# Editing a minibinder against a Microbispora acyl-CoA dehydrogenase/oxidase domain protein

The starting design is an 82-residue minibinder that lays two helices across a largely helical face of its target, an acyl-CoA dehydrogenase/oxidase C-terminal domain-containing protein from Microbispora. Every structure and outcome here is a computational prediction, with nothing measured in a lab.

Target sequence, which may be just one domain: MTTAVLGSYPPLLDALHADVTSGGFVASPSGCVLASAEALGVAGPGRFSRFGLACVPASAGSARDDATAARFAEGLLALQHTVLRRTLAHTITRLGERVSEGTSLLARPQLQADLADVAMELQEEAAEPEEETGRDVRWARHQRLTSTGRVLLRLLGGYGMLAEGPGADLYLAEVAGNVYLQPGPDHRVRPETEDHHA

Starting binder sequence: MKLSKDEKKLVLSFPEKYKEVVDFLKKNFKGGDKDALKDILAYAKQRLAERFIKRLKKRSKKKSVDDPSDPKTIVIFFFFLI

Co-folded model of the target and the binder:
């Protein structure tokens, strides 16, 4: 077991890739791989380069089978949950250290209610499904975890946006889930046709 | 008014579900203020009860949204919050 989440999501994502593929990478539904720039051997600027991630076209050797993709998807949800649990602990510490009007922010009823809601959401999402689940169920779980993370970021304020802080890891976990868990490729790619609701 | 088998199972699961939340929060509330933890747990109990009541309304033949004074809803809410 490598070091748990310490404010660095990319090594955890790399470990998940390696775990489900025995040393390779999992291709996303859109045909890309999201992993650390170091593991992919990529240098240079990119949207995620300041966080140490890169997204590149999947090689022929990348895993694309449904069973591996499902294991990876469940792993991403578990990583997101782990990052959220650590962020909750961090948020409690930070709110306890801050004093306003002579009392700790942890004593504020609205913040206590928010923390209770976060704890409830995380406990409910901790149980892994007993049977296989579809992409829609995993996507819904990802969306709930993401929403929970936004509550924590709001409670942390500007501190949560520091590159070395828990906000960066929450953002990266959200990005990874969006890349791998979002339902369906774009089957409506037709240049002459208008897009419609569906 | 009689609770269905599924409704009874849901009601009886509340103490165990609350215990799970308590255990989870204690593990993640390291070094925190004991008084704040107690208050947060009280909010969690209330919120969990609200979720259980919502689930019971949904399962009670989809009529539970008609009347917030429905005796079944009131009795269940009272049991959870005592």
């Amino acid at each position: 077991m490598t070091t748990a989440v310490l404010g660095s999501y990319p090594p955890l994502l790399d470990a998940l890739h390696a775990d489900v593929t025995s040393g390779g990478f999992v291709a996303s539904p859109s045909g890309c791989v999201l992993a650390s720039a170091e593991a992919l051997g990529v240098a240079g600027p990119g949207r995620f380069s300041r966080f140490g991630l890169a997204c590149v076209p999947a090689s022929a050797g990348s895993a694309r089978d449904d069973a591996t993709a499902a294991r990876f998807a469940e792993g991403l949800l578990a990583l997101q949950h782990t990052v959220l649990r650590r962020t909750l602990a961090h948020t409690i510490t930070r709110l306890g250290e801050r004093v306003s009007e002579g009392t700790s922010l942890l004593a504020r009823p609205q913040l206590q209610a928010d923390l209770a809601d976060v704890a409830m959401e995380l406990q409910e999402e901790a149980a892994e499904p007993e049977e296989e689940t579809g992409r829609d169920v995993r996507w819904a779980r990802h969306q709930r975890l993401t929403s929970t993370g936004r509550v924590l970021l709001r409670l942390l304020g500007g501190y949560g946006m520091l590159a070395e802080g828990p906000g960066a890891d929450l953002y990266l976990a959200e990005v990874a889930g969006n890349v791998y868990l979002q339902p369906g490729p774009d089957h409506r790619v037709r240049p002459e046709t208008e897009d419609h609701h569906a | 008014m009689k609770l269905s088998k599924d409704e009874k199972k849901l009601v009886l699961s509340f103490p165990e579900k609350y215990k799970e939340v308590v255990d989870f929060l204690k593990k993640n509330f390291k070094g925190g203020d004991k008084d704040a933890l107690k208050d947060i747990l009280a909010y969690a109990k209330q919120r969990l009860a609200e979720r259980f009541i919502k689930r019971l309304k949904k399962r009670s033949k989809k009529k539970s949204v008609d009347d917030p004074s429905d005796p079944k809803t009131i009795v269940i809410f009272f049991f959870f919050l005592i």

On binder helix 1, V21, F24, L25 and F29 cover a mostly hydrophobic stretch that includes target I92, L106, A119, M120 and L122. On binder helix 2, I40 and Y43 sit around target Q112. Farther along that helix, R47, R51 and R55 form salt bridges with an acidic patch made of target D117, E121 and E124.

Each candidate is built on the running best, initially the starting design, and compared with it.

## 1. Positions 20 and 47

With E to D at position 20 and R to A at position 47, predicted affinity sinks below the running best.

In the starting design, binder E20 hydrogen-bonds to target Q123, while binder R47 pairs with target D117 and leans on M120. Aspartate shortens the first side chain, and alanine cannot form a salt bridge. The candidate cannot be placed reliably on the target, so blaming either change is only an inference.

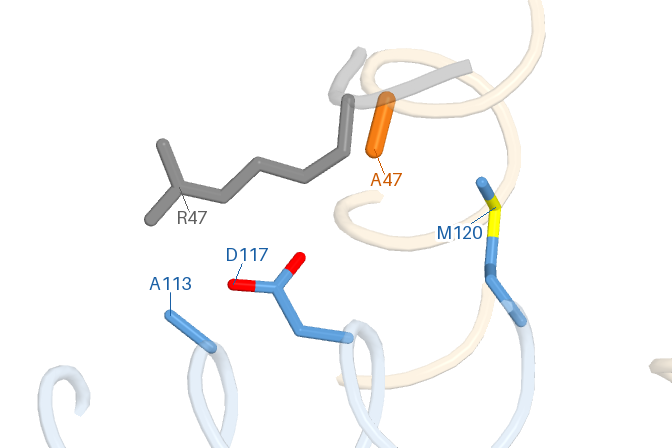
R to A at binder position 47, with the old side chain in gray, the new one in orange, and target A113, D117 and M120 in blue. Here and below, any dashes link polar atoms that lie close in one sampled model; some don't hold up in repeat predictions, and the text doesn't count them.

## 2. Positions 20 and 21

Following E to L at position 20 and V to A at position 21, computed affinity decreases relative to the running best.

Both original residues touch target Q123, and binder V21 also meets target M120. Leucine cannot supply glutamate's hydrogen bond, and alanine fills less space than valine. Thinner packing is a plausible cause, but there is no trustworthy model of this complex to check.

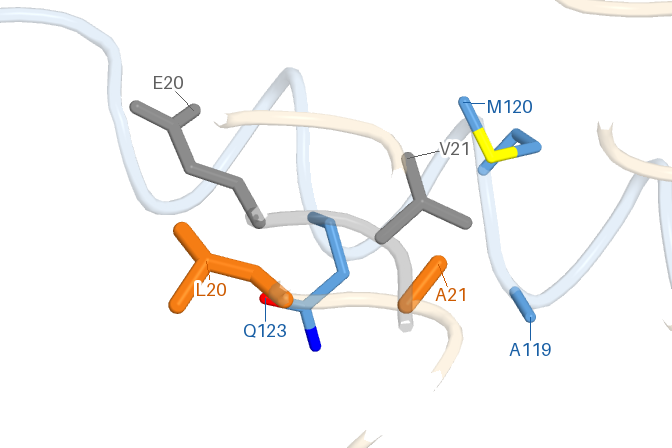
V to A at binder position 21 and E to L at position 20, beside target A119, M120 and Q123.

## 3. Positions 29 and 44

With F to L at position 29 and A to I at position 44, the binder's modelled grip loosens.

Binder F29 rests on target I92 and L106, and binder A44 lies against target M120. Leucine may reach its partners less well, or branched isoleucine may crowd a space that suits a methyl group. The candidate's position on the target is too uncertain to tell.

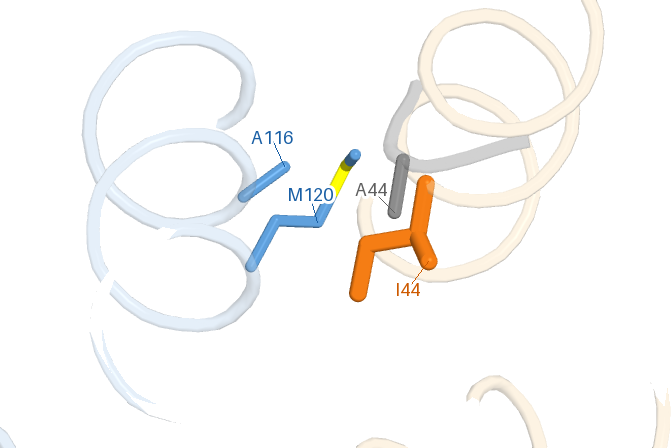
A to I at binder position 44, near target A116 and M120.

## 4. Positions 40 and 44

Versus the running best, the candidate with I to M at position 40 and A to P at position 44 is predicted to be much the weaker binder.

Binder I40 originally nestles among target Q112, L115 and A116, one turn from binder A44. Proline lacks the backbone hydrogen that a helix uses for bonding, so it may distort helix 2 within the interface. No dependable arrangement emerges, and methionine could share the blame.

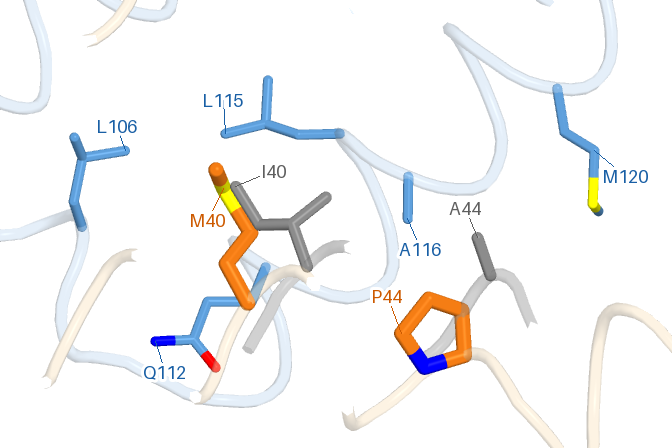
I to M at binder position 40 and A to P at position 44, with target Q112, L115, A116 and M120.

## 5. Positions 51 and 55

Were the binder to take on R to A at position 51 and R to Q at position 55, the expected result would be a loss of binding strength.

Binder R51 forms salt bridges with target E121 and E124, and binder R55 also pairs with E124. The edits remove both charges and most of the bulk at position 51, which may leave the acidic patch poorly covered. How this candidate sits is unresolved.

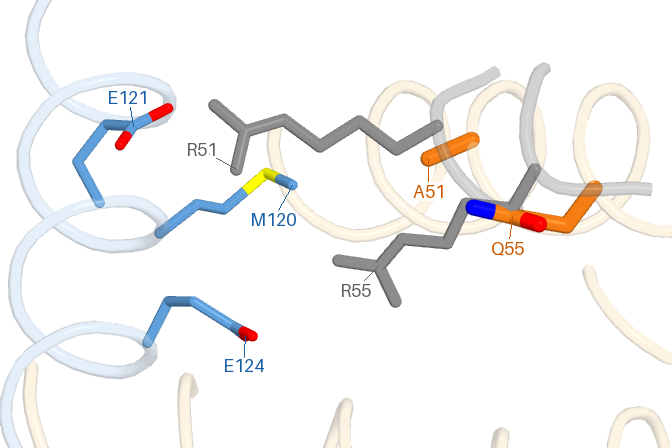
R to A at binder position 51 and R to Q at position 55, facing target M120, E121 and E124.

## 6. Positions 36 and 43

After A to D at position 36 and Y to F at position 43, the binder is predicted to bind tighter.

Binder A36 touches target L106, and the larger D36 reaches target A107 as well. Binder F43 keeps tyrosine's contacts with target Q112 and A113, though the one with P109 is absent in this model. Wider coverage may help, as may having no hydroxyl to pull out of water, but the effects cannot be separated. Both edits enter the running best.

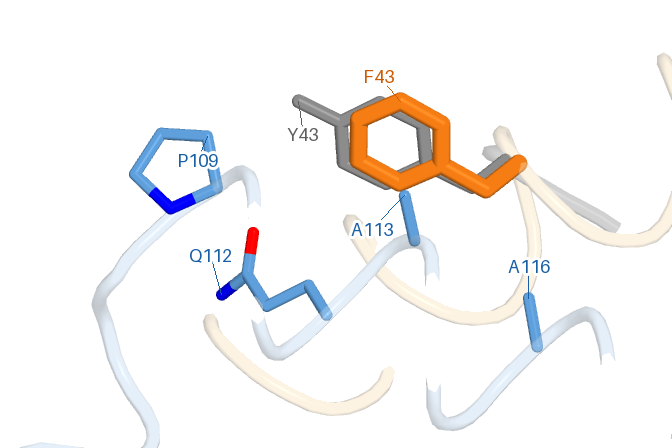
Y to F at binder position 43, against target P109, Q112, A113 and A116.

## 7. Positions 17 and 32

With K to M at position 17 and G to Q at position 32, predicted affinity rises far above the running best.

Binder K17 only grazes target A127, whereas M17 settles against target Q123 and E124. In the binder's loop, G32 has no lasting contact, but Q32 lies on target I92 and L106. Even polar side chains have carbon stems that can pack, so the gain plausibly comes from extending the interface at both ends. Both edits are carried forward.

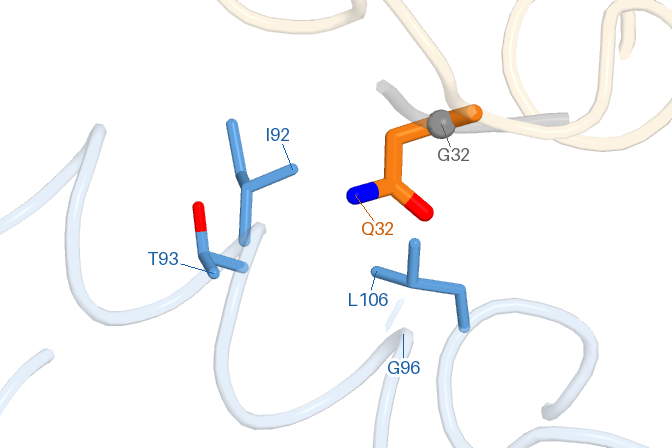
G to Q at binder position 32, with target I92, T93, G96 and L106.

## 8. Positions 28 and 47

Following N to Q at position 28 and R to S at position 47, computed affinity decreases from that of the running best.

Binder Q28 touches target A89 and I92, just as N28 does. Binder S47, however, trades the salt bridge to target D117 for a hydrogen bond and no longer reaches M120. Binder F24 and Q32 also shed contacts. Both candidates that remove R47 fare worse, suggesting that its length and charge matter, though neither changes it alone.

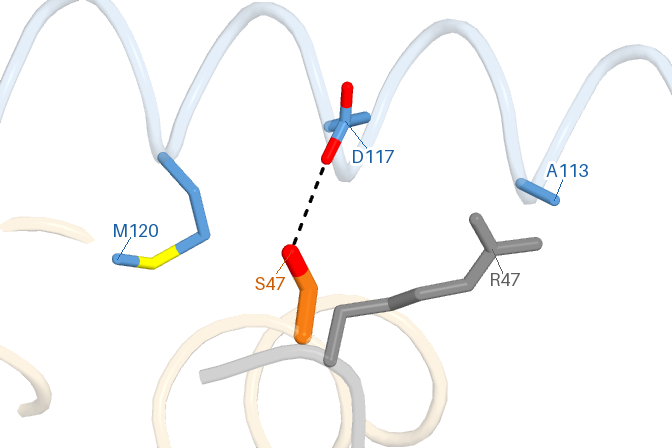
R to S at binder position 47, near target A113, D117 and M120.

## 9. Positions 14 and 48

With F to Y at position 14 and L to A at position 48, the modelled grip neither tightens nor loosens.

Binder F14 has no stable partner on the target, while Y14 meets target M120 and hydrogen-bonds to E124. Binder A48 still touches M120, as leucine does. Elsewhere, helix 1 gains some contacts but loses others at F24. These changes may offset one another, and neither edit is kept.

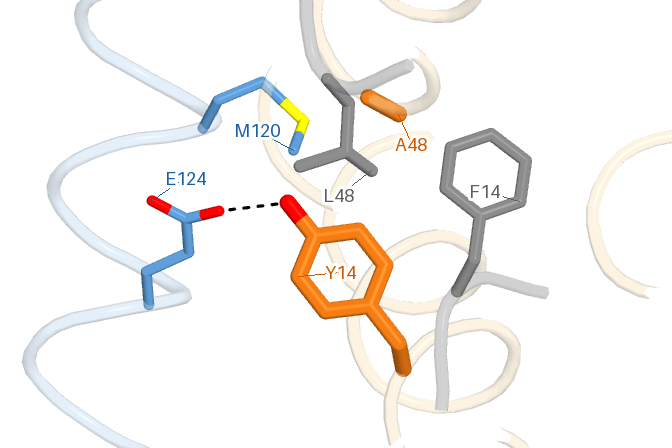
L to A at binder position 48 and F to Y at position 14, around target M120 and E124.

## 10. Positions 24 and 51

The candidate with F to Y at position 24 and R to Q at position 51 is predicted to be a far weaker binder than the running best.

Binder F24 spans target R85, L88, A119, L122 and Q123. Y24 hydrogen-bonds to the backbone of target R85 and retains only R85 and L88, as though satisfying the hydroxyl draws the ring aside. Binder Q51 gives up the salt bridges to target E121 and E124 for a hydrogen bond to E124 and contact with M120. Either edit could be costly, and new hydrogen bonds do not guarantee a gain.

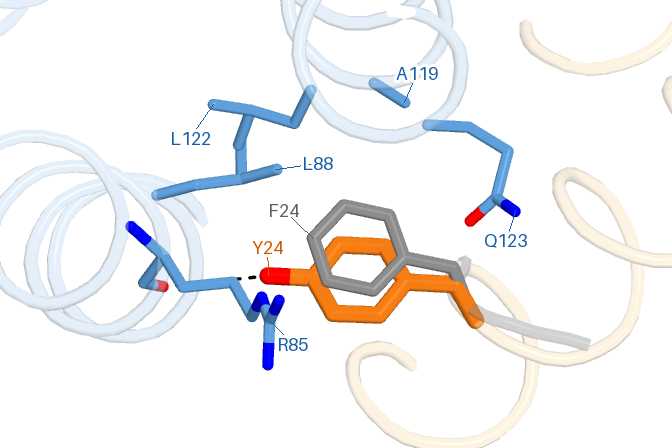
F to Y at binder position 24, among target R85, L88, A119, L122 and Q123.

## 11. Positions 25 and 40

Were the binder to take on L to F at position 25 and I to V at position 40, essentially no change in binding would be expected.

Binder L25 touches target A119, and the larger F25 adds I92, L115 and A116. The smaller binder V40 keeps target Q112 but releases A116, and binder F24 loses part of its footprint. Growth at one position may compensate for shrinkage at the other. The running best stands.

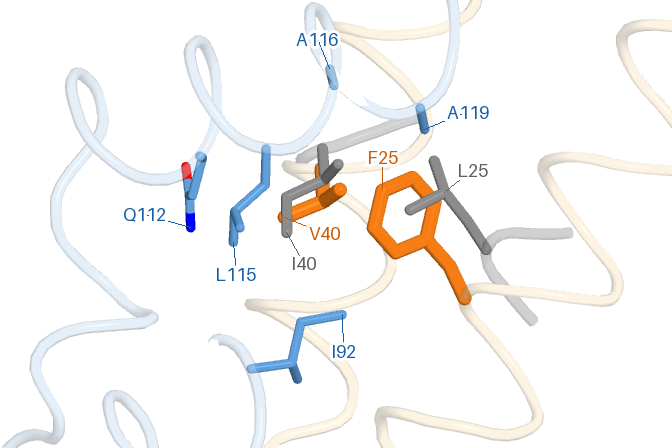
L to F at binder position 25 and I to V at position 40, with target I92, Q112, L115, A116 and A119.

## 12. Positions 20 and 43

After E to K at position 20 and F to R at position 43, the binder is predicted to bind much as before.

In the running best, binder E20 merely brushes target Q123, and K20 is similarly peripheral, which may explain why the charge reversal is tolerated. Binder F43 now lies on target P109, Q112 and A113. R43 covers the same residues and hydrogen-bonds to Q112, its long side chain apparently standing in for the ring. Neither edit is adopted.

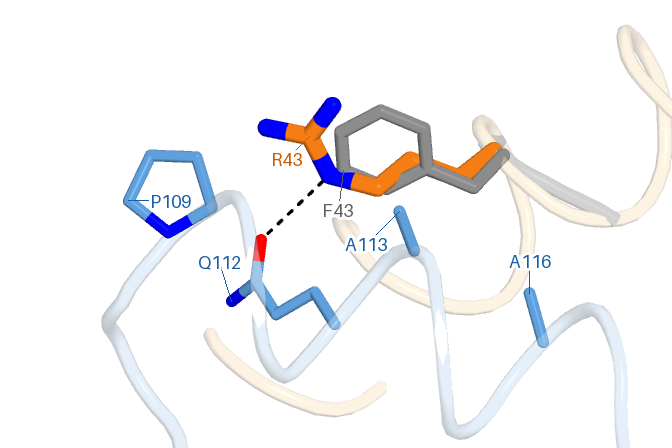
F to R at binder position 43, beside target P109, Q112, A113 and A116.

## 13. Positions 20 and 29

With E to D at position 20 and F to M at position 29, predicted affinity stays level with the running best.

Binder D20, like E20, hardly engages target Q123. Binder M29 preserves the ring's contacts with target I92 and L106, suggesting that a long, flexible hydrophobic side chain can serve here too. The running best is unchanged.

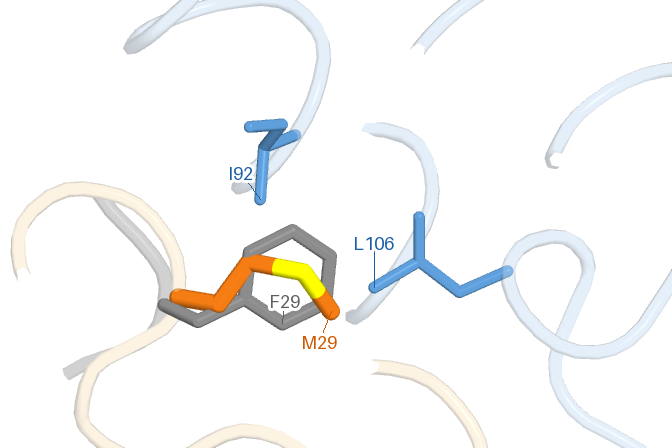
F to M at binder position 29, against target I92 and L106.

## 14. Positions 5 and 51

Following K to E at position 5 and R to M at position 51, computed affinity is maintained.

Binder position 5 makes no persistent contact with either side chain. Binder M51 forfeits the salt bridges to target E121 and E124 but lies along M120 and E124, while contacts shift elsewhere. Packing may therefore substitute for charge at position 51, something alanine and glutamine are less able to offer. These edits are not carried forward.

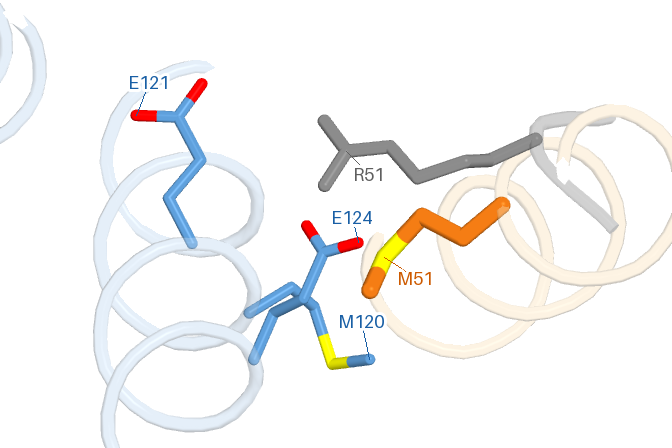
R to M at binder position 51, with target M120, E121 and E124.

## 15. Positions 20 and 40

With E to S at position 20 and I to F at position 40, the modelled grip loosens sharply.

Binder S20 turns a marginal contact with target Q123 into a hydrogen bond. Binder F40 keeps isoleucine's partners, target Q112 and A116, and adds L115. These contacts do not explain the drop. One possibility is that a rigid ring is too bulky this close to the target helix.

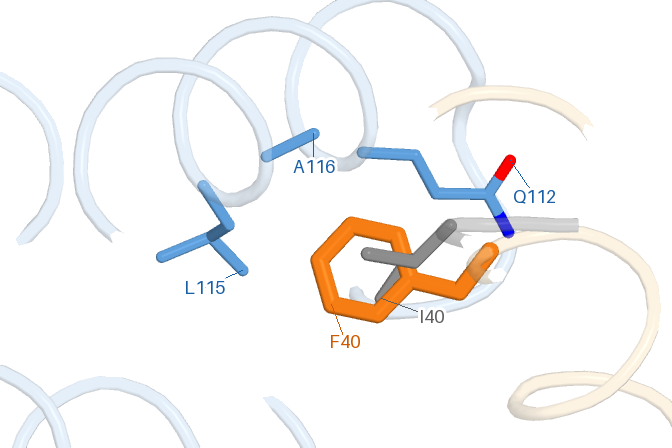
I to F at binder position 40, facing target Q112, L115 and A116.

## 16. Positions 28 and 29

Versus the running best, the candidate with N to Q at position 28 and F to M at position 29 is predicted to be about as good a binder.

Binder N28 touches target A89 and I92, whereas Q28 touches L88 and A89 and hydrogen-bonds to the A89 backbone. Binder M29 again holds target I92 and L106. Neither edit is kept, but tolerance of Q28 strengthens the case that losing R47 hurts candidate 8.

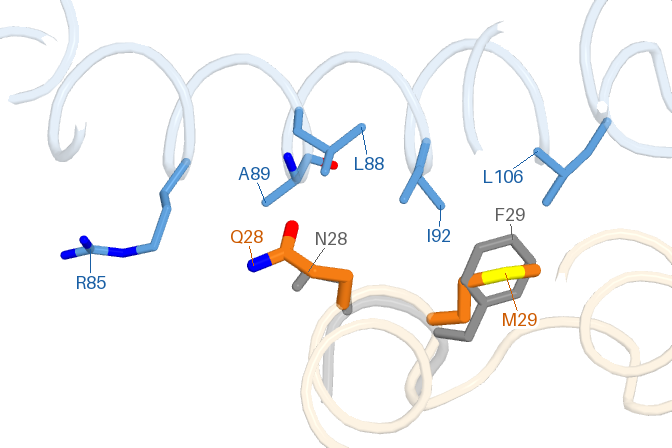
N to Q at binder position 28 and F to M at position 29, near target L88, A89, I92 and L106.

## 17. Positions 29 and 32

Were the binder to take on F to M at position 29 and Q to E at position 32, a large loss of binding would be expected.

Both original residues cover target I92 and L106. Binder E32 keeps only L106, M29 scarcely reaches either, and F24 slips off target A119, L122 and Q123. Since M29 is tolerated in candidates 13 and 16, suspicion falls on E32. Glutamate has nearly the shape of glutamine, but its charge is costly to bury against hydrophobic residues.

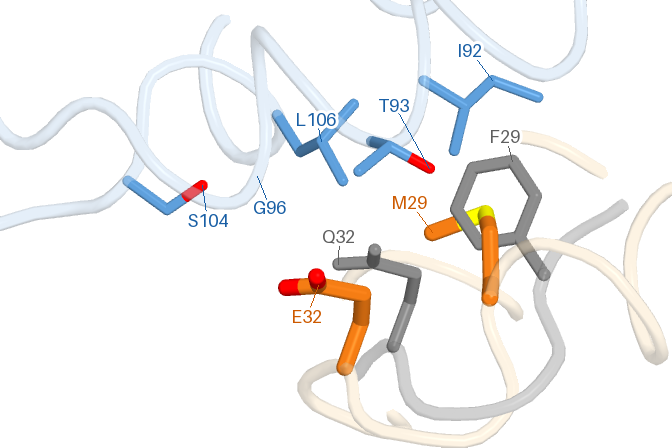
Q to E at binder position 32 and F to M at position 29, with target I92, T93, G96, S104 and L106.

## 18. Positions 14 and 20

After F to Y at position 14 and E to D at position 20, the binder is predicted to bind far more loosely.

Binder Y14 gains only a glancing contact with target E124, and binder D20 remains marginal at target Q123. Elsewhere, binder F24 loses target L122 and Q123, and binder Q32 loses target I92. The local contacts offer no clear cause. Each edit also appears in a neutral candidate, so tolerance in one pairing need not transfer to another.

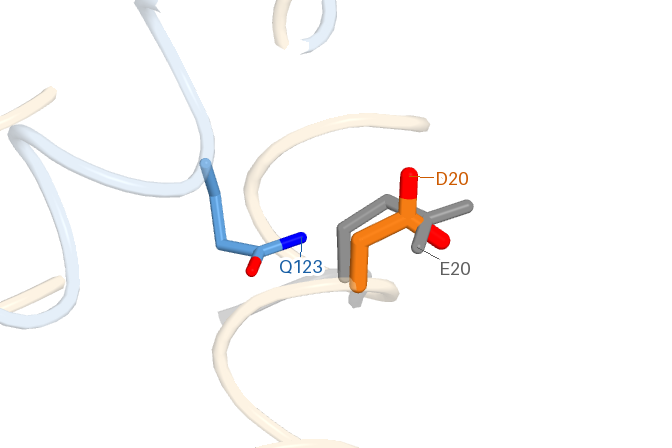
E to D at binder position 20, beside target Q123.

## The overall best design

Candidate 7 is the overall best, with a confidently modelled interface and far better predicted binding than the start. It carries K to M at position 17, G to Q at position 32, A to D at position 36 and Y to F at position 43.

Final binder sequence: MKLSKDEKKLVLSFPEMYKEVVDFLKKNFKGQDKDDLKDILAFAKQRLAERFIKRLKKRSKKKSVDDPSDPKTIVIFFFFLI

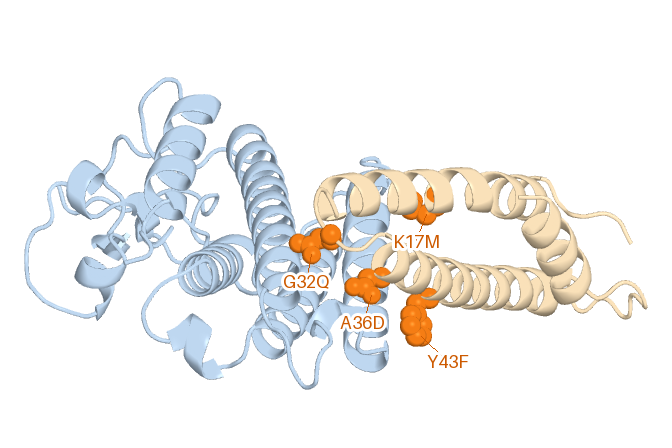
The whole final complex, with the target in pale blue, the binder in pale orange and the side chains that differ from the start as orange spheres.

## What this target wants from a binder

The predictions favor a broad packed surface bordered by salt bridges, although paired edits make each position's preference an inference. On binder helix 1, they favor hydrophobic side chains: M17, V21 and F24, with leucine or phenylalanine at 25 and phenylalanine or methionine at 29. In the binder's loop, neutral Q32 suits target I92 and L106.

On binder helix 2, they favor D36, a modest aliphatic residue at 40, a small one at 44, and phenylalanine or arginine at 43. Toward the target's acidic patch, they favor binder R47 opposite target D117, and a long side chain at binder position 51, arginine or methionine, alongside R55.

They argue against shortening binder R47, stripping R51 and R55 together, or putting a negative charge at 32. Tyrosine at 24, phenylalanine at 40 and proline at 44 each accompany a large predicted loss and are best avoided.